# Mutations in a minibinder against a DUF3846 domain-containing protein

The target is a DUF3846 domain-containing protein from Eubacteriales.

Target sequence: MNEKIKVILLEPGKLARAAEINASLAGMQKTVGGLIEPYYPFEEQVCIVCNEESKINGMRPNRSVKNDDGAMVDFIFGPAFICDCRGENLDSLSDEQIDRYGKMFRYPEHLARVNGTLLGIPYRPQPEQER

Starting binder sequence: RLKLSSKNLYIFADQLLDKSKKELWDAFVDFYRAAKRYMRTKRDPGYYGEEVVEEAYEQVEITYNNLLNYLRDHGLEEEAEALKYYTQ

Co-folded model of the target and the binder:
Amino acid sequence: MNEKIKVILLEPGKLARAAEINASLAGMQKTVGGLIEPYYPFEEQVCIVCNEESKINGMRPNRSVKNDDGAMVDFIFGPAFICDCRGENLDSLSDEQIDRYGKMFRYPEHLARVNGTLLGIPYRPQPEQER
Amino acid sequence: RLKLSSKNLYIFADQLLDKSKKELWDAFVDFYRAAKRYMRTKRDPGYYGEEVVEEAYEQVEITYNNLLNYLRDHGLEEEAEALKYYTQ
């Protein structure tokens, strides 16, 4: 199974980037590091795929999940990717979607608690140290 | 029936982290996994079958009650109230 799809890859501490991943279940699980968990926060048929057990495995904070109104509905820990979910199988984003979602999720986020409320706080990642 | 969300699970998990011994964390992990399985199967009951969705919820109740009982039995009343708050 060599089929690759074009996605937006979201890695903790890194800017969002366009990437190709293997679209098989095994390829997706390798990309997120475990069992996959889809989120469908958008009106168009695009999903965010992340690791179902990321929190209990101590993975780093990544990005908030916001609906089309901008309200935070969840938060993602560990690696994730954004892809098309119009059909039976997950598929490539169009070039326009790559640009749009890449900008929407451009910055990694810290997870902060302010007066009992969880907030995702975007930040610009530092360049790689000593490399 | 308990209302479950990933966000509320994560908030509650953070409240446990600095206070958990192995047994408490294991009880929470059992609940977390049951909750996630229920949320996953509930999203597509045609694929999994309604019986599987209901069995998944039964495991949520079992693991929830085990966790709640552990918290109360060990004097962790604030955590017990938090568990109730984030699941209603």

All structures and effects on binding described here are computational predictions rather than measurements.

## Design 1: D14S and R33H

In the starting binder, which is the first parent, Asp14 on helix 1 and Arg33 on helix 2 form salt bridges with target Lys55 and Glu53, respectively. Replacing both is predicted to be very harmful. No reliable binding pose emerges, perhaps because both charge pairs are removed.

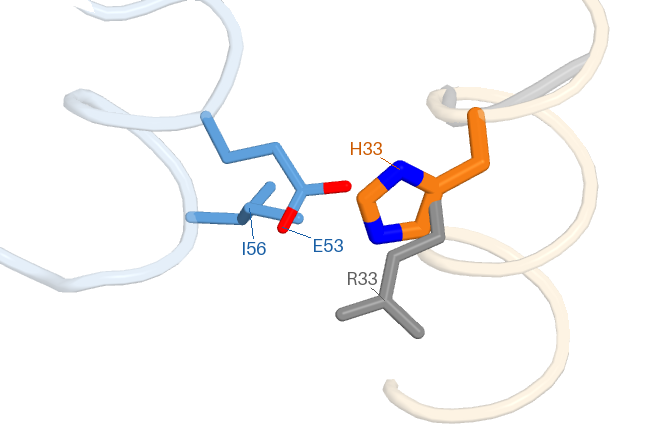
R33H laid onto the parent's pose, with the old side chain gray, the new one orange, and target Glu53 and Ile56 blue. The close-ups each come from a single predicted structure, whose polar contacts are dashed; the description keeps to bonds found in a majority of the models.

## Design 2: N8T and L24A

Neither Asn8 on binder helix 1 nor Leu24 on helix 2 contacts the target consistently. These mutations are predicted to be very helpful, and this design becomes the parent. The new residues also lack steady contacts, but binder Lys7 gains target Val73 and binder Tyr10 gains target Leu111. Other contacts lapse, including binder Asp14's salt bridge, so the interface offers no clear explanation.

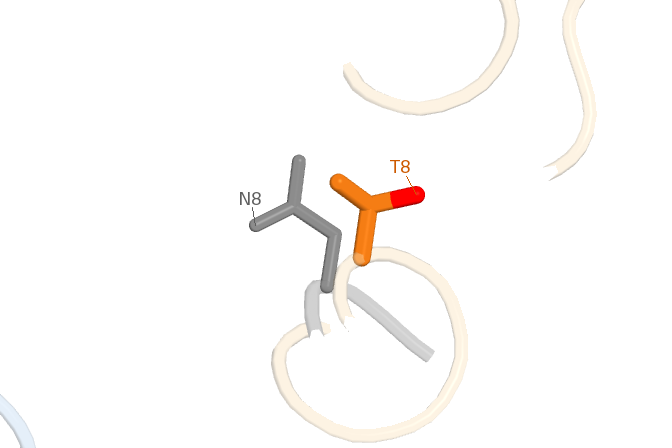
N8T, with no target residue near enough to show.

## Design 3: K36Y

Lys36 on binder helix 2 forms a salt bridge with target Glu37 and lies against Glu52. Tyrosine here is predicted to be very harmful. It touches both glutamates but lacks the positive charge that probably suits this acidic patch.

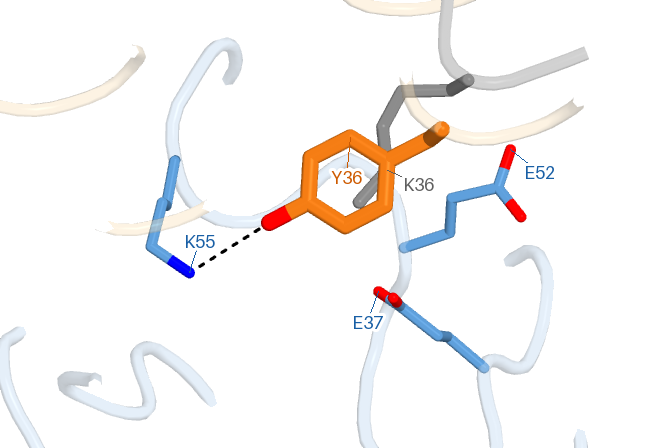
K36Y beside target Glu37, Glu52 and Lys55.

## Design 4: F28W and R33Y

On binder helix 2, Phe28 grazes target Ile56, while Arg33 pairs with target Glu53. The double mutation is predicted to be very harmful, leaving the binder's placement uncertain. Lost charge, added bulk or both could be responsible.

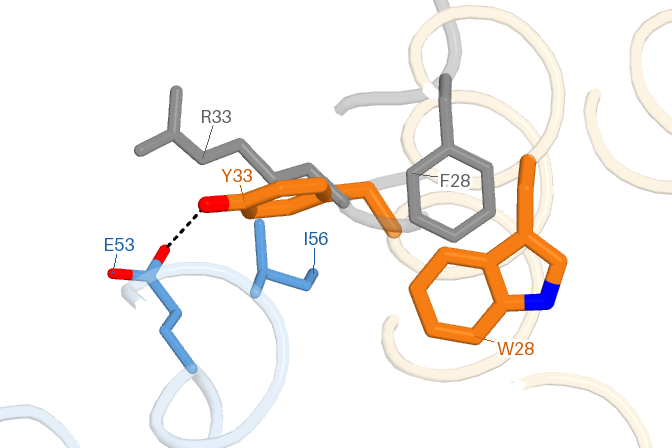
R33Y and F28W with target Glu53 and Ile56.

## Design 5: I11V and Q15F

On binder helix 1, Ile11 brushes target Leu118 and Gln15 rests against target Arg113. Changing both is predicted to be harmful. Val11 packs against target Leu118, and Phe15 against both target residues, so the loss occurs despite added packing.

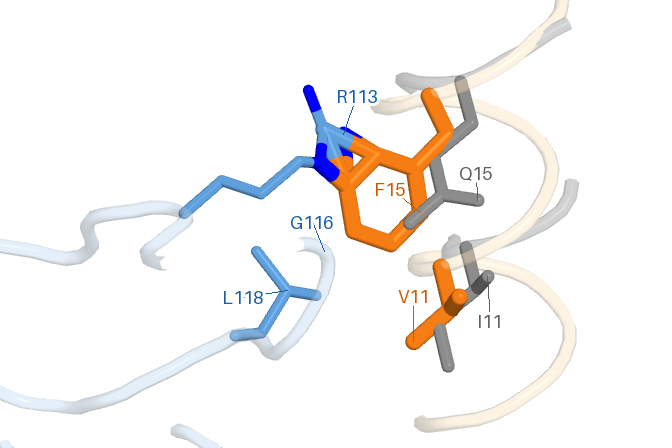
Q15F and I11V near target Arg113, Gly116 and Leu118.

## Design 6: Y10M and R33K

Tyr10 on binder helix 1 nestles against target Lys55, Phe77, Leu111 and Leu118, and binder Arg33 pairs with target Glu53. These substitutions are predicted to be very harmful and yield no dependable pose. Flexible methionine may be a poor replacement for a ring on this largely hydrophobic surface, although R33K may also contribute.

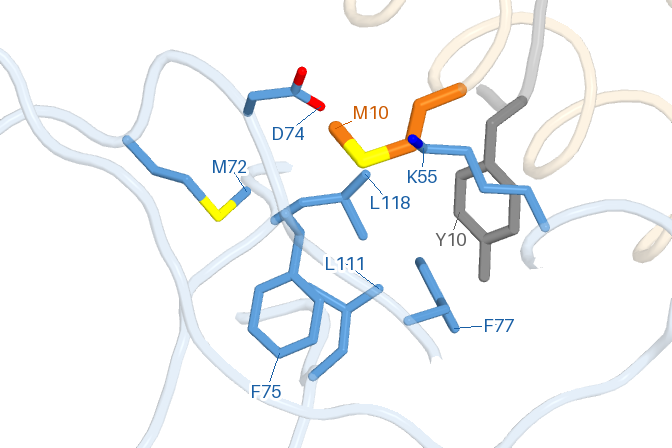
Y10M among target residues including Lys55, Phe77, Leu111 and Leu118.

## Design 7: D14W

The parent's Asp14 only skims target Arg113 and Leu118. Introducing tryptophan is predicted to be very harmful, although the ring packs against both and against target Leu111. The extra packing may not compensate for removing a negative charge near the arginine.

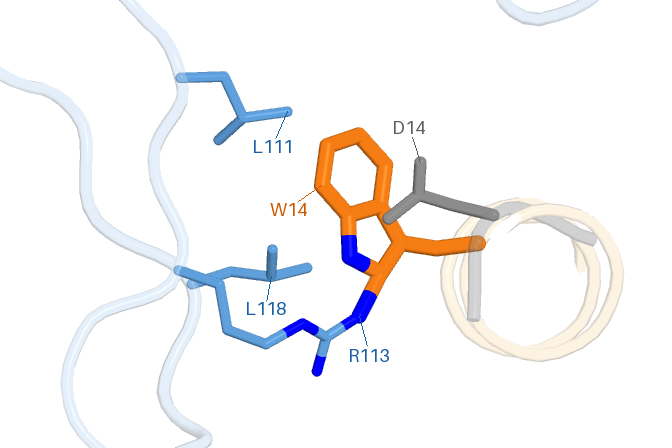
D14W with target Leu111, Arg113 and Leu118.

## Design 8: R33K

Binder Arg33, salt-bridged to target Glu53, now changes alone. Lysine is predicted to be harmful. It still touches the glutamate but loses the bridge, suggesting that arginine's reach and geometry matter beyond its charge. The loss is smaller than in design 6, implying that Y10M adds damage there.

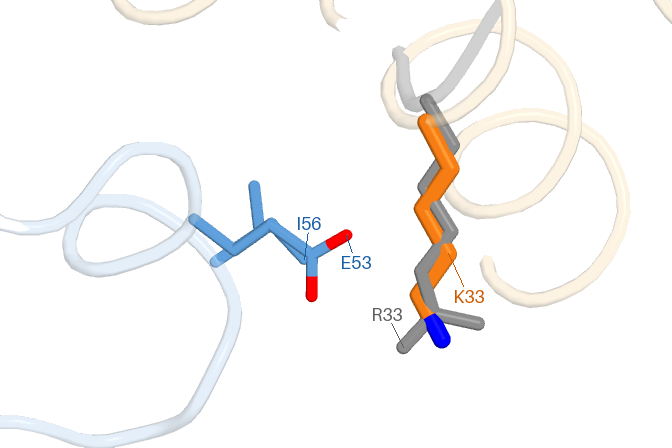
R33K beside target Glu53 and Ile56.

## Design 9: K36R and R43P

On binder helix 2, Lys36 pairs with target Glu37, and Arg43 lightly touches target Glu37 and Pro38. The combination is predicted to be very harmful. Arg36 keeps the salt bridge, while Pro43 has no lasting contact. Proline may disturb the helix, or arginine may fit less well than lysine.

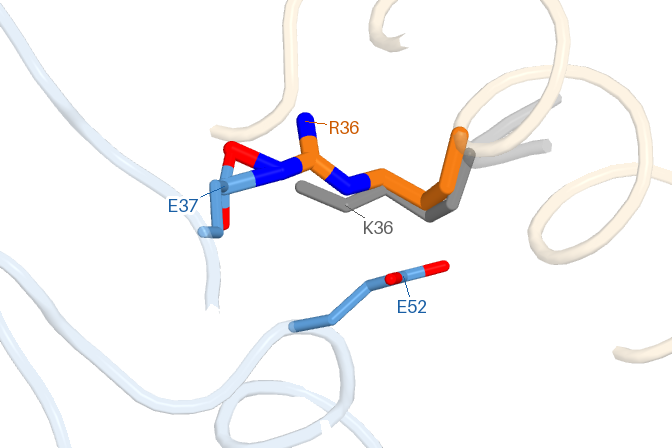
K36R with target Glu37 and Glu52.

## Design 10: K7L

Lys7 on binder helix 1 lies against Val73 and Asp74 in a target strand. Leucine is predicted to be helpful and is carried forward. It retains the contact with target Asp74, and binder Ile11 regains target Leu118, though binder Trp25 and Lys36 lose some packing. A nonpolar side chain may better suit the strand's hydrophobic residues.

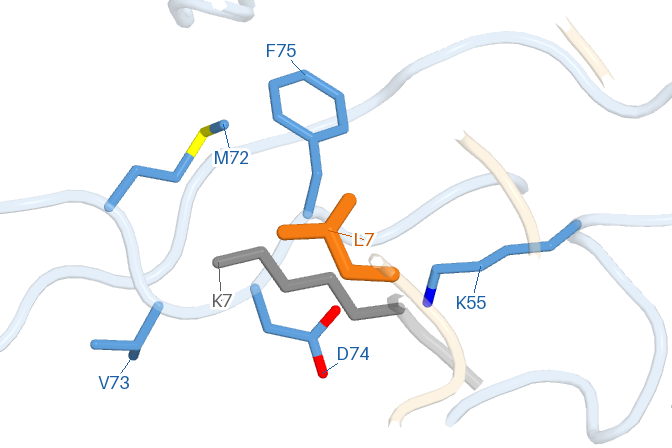
K7L near target Lys55 and Met72 through Phe75.

## Design 11: R43L

In the new parent, Arg43 leans on target Tyr40. Its replacement is predicted to be harmless but brings no gain, so the parent stands. Binder Leu43 has no steady target contact, suggesting that the original one is dispensable.

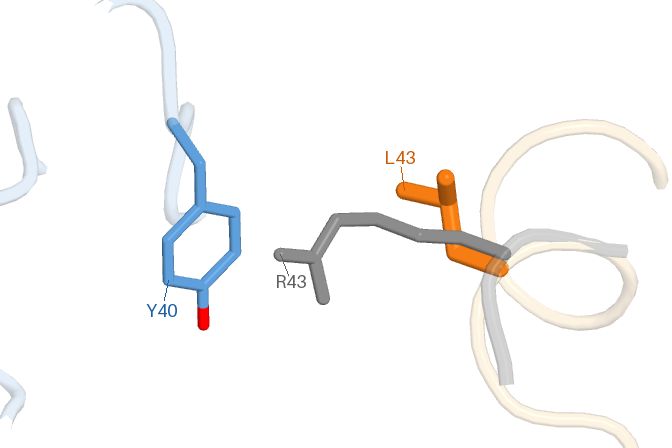
R43L beside target Tyr40.

## Design 12: Y32L and R40F

On binder helix 2, Tyr32 packs against target Ile56 and Arg40 forms a salt bridge with target Glu52. Mutating both is predicted to be very harmful, and the complex cannot be modelled confidently. Losing either the aromatic packing or the charge pair could loosen the hold on this target loop.

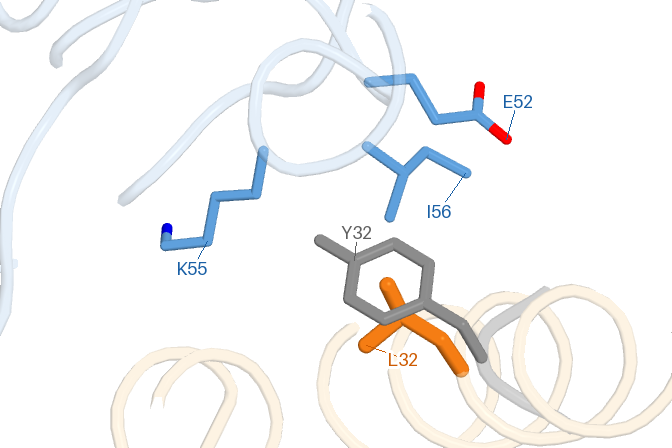
Y32L with target Glu52, Lys55 and Ile56.

## Design 13: I11V and R43L

Binder Ile11 contacts target Leu118, and binder Arg43 contacts target Tyr40. The pair is predicted to be harmless, with no advantage, and is not retained. Valine preserves the packing, which points toward Q15F as the liability in design 5, albeit in a different parent.

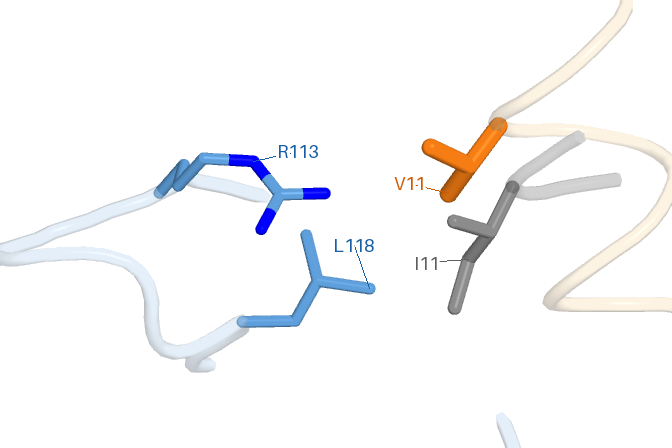
I11V near target Arg113 and Leu118.

## Design 14: Q15F and R72E

Binder Gln15 just reaches target Arg113, while Arg72 on binder helix 3 has no regular target contact. Together the mutations are predicted to be harmful. Neither new residue engages the target steadily. Exposing phenylalanine may be unfavorable, but the charge reversal could also matter.

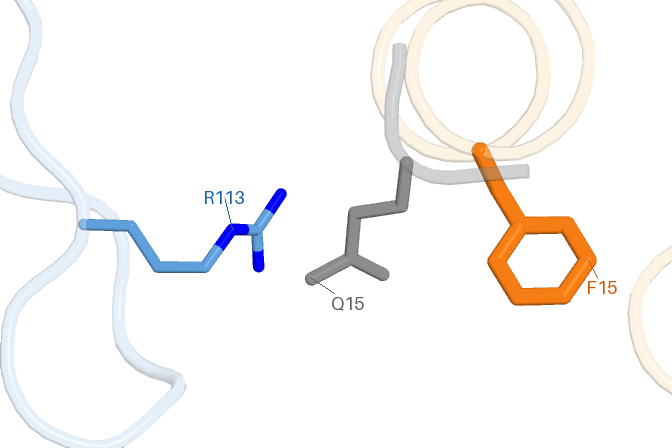
Q15F beside target Arg113.

## Design 15: V29F

Val29 on binder helix 2 sits against target Ile56. Phenylalanine is predicted to be very harmful. It touches the same residue, so the contacts leave the loss unexplained, though the ring may be too bulky here.

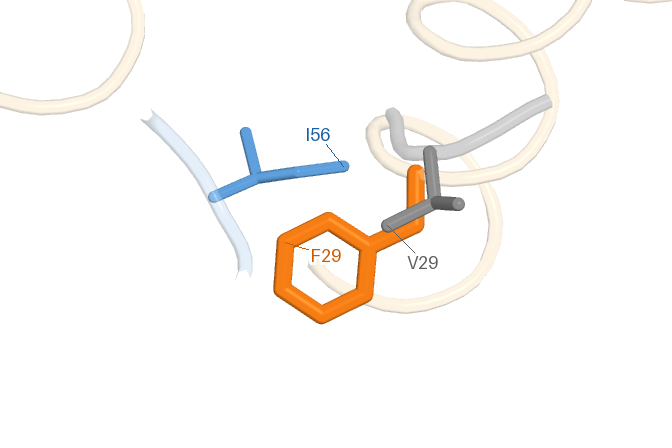
V29F with target Ile56.

## Design 16: F28Y and R33I

Binder Phe28 grazes target Ile56, and binder Arg33 bridges to target Glu53. This pairing of mutations is predicted to be harmful. Tyr28 remains peripheral, while Ile33 packs against target Ile56 and binder Val29 loses that contact. The missing salt bridge is a likely cause, as in design 8.

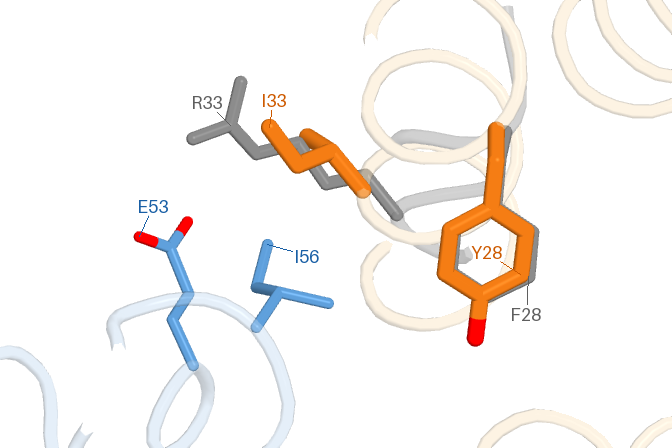
R33I and F28Y near target Glu53 and Ile56.

## Design 17: L7F and F28Y

Binder Leu7 touches target Asp74, and binder Phe28 grazes target Ile56. The mutations are predicted to be helpful, and both enter the parent. Phe7 spreads across target Lys55, Met72, Val73, Asp74 and Phe75, whereas Tyr28 stays peripheral. Binder Trp25 regains target Ile56 as binder Val29 loses it. The broad packing of Phe7 plausibly explains the gain, but neither mutation is tested alone.

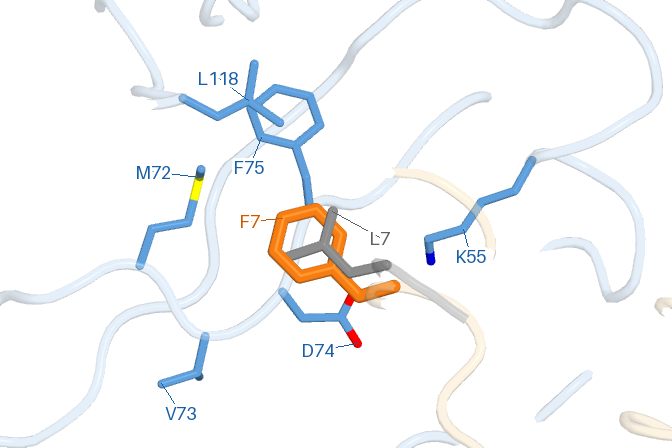
L7F with target Lys55, Met72 through Phe75, and Leu118.

## Design 18: F7L and K36R

Binder Phe7 covers the target patch around Val73, while binder Lys36 pairs with target Glu37 and hydrogen-bonds to the backbone of Glu52. Replacing both is predicted to be very harmful. Leu7 retains only target Asp74, and Arg36 keeps the salt bridge but loses the backbone bond. Binder Asp14 also loses a bridge to target Arg113. Either mutation could contribute.

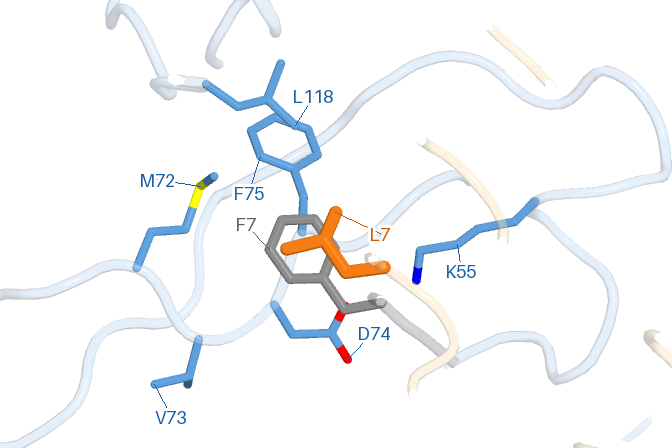
F7L with target Lys55, Met72 through Phe75, and Leu118.

## Combining K7F, N8T, L24A and F28Y

Design 17 is the best overall, with a confidently modelled interface and a large predicted improvement over the start.

Final binder sequence: RLKLSSFTLYIFADQLLDKSKKEAWDAYVDFYRAAKRYMRTKRDPGYYGEEVVEEAYEQVEITYNNLLNYLRDHGLEEEAEALKYYTQ

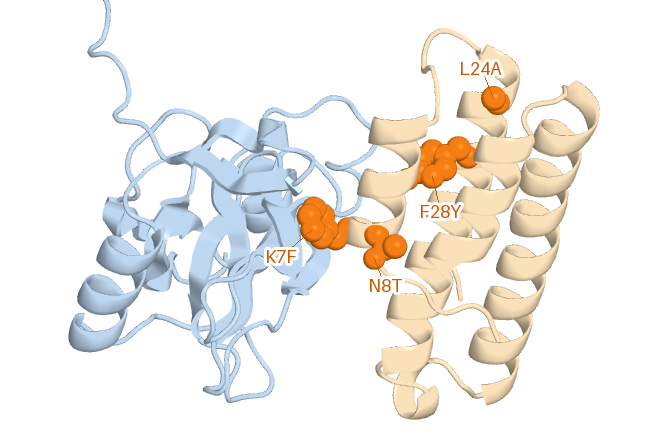
The final complex, with the target pale blue, the binder pale orange, and side chains differing from the start as orange spheres.

The predictions favor aromatic packing from binder helix 1: Phe7 on the target stretch from Met72 to Phe75, and Tyr10 against target Lys55, Phe77 and Leu111. Isoleucine or valine at binder position 11 suits target Leu118, and binder Asp14 complements target Arg113.

On binder helix 2, the favored arrangement places Trp25 and Tyr32 against target Ile56, with Arg33, Lys36 and Arg40 meeting target Glu53, Glu37 and Glu52, respectively. Single mutations support arginine at 33 and lysine at 36. Tyr32 and Arg40 are tested only together, and Trp25 is never varied.

The predictions disfavor removing these charges or placing large rings at binder positions 14 and 29, and possibly 15. Even exchanging lysine and arginine warrants caution, and extra packing alone does not ensure better predicted binding.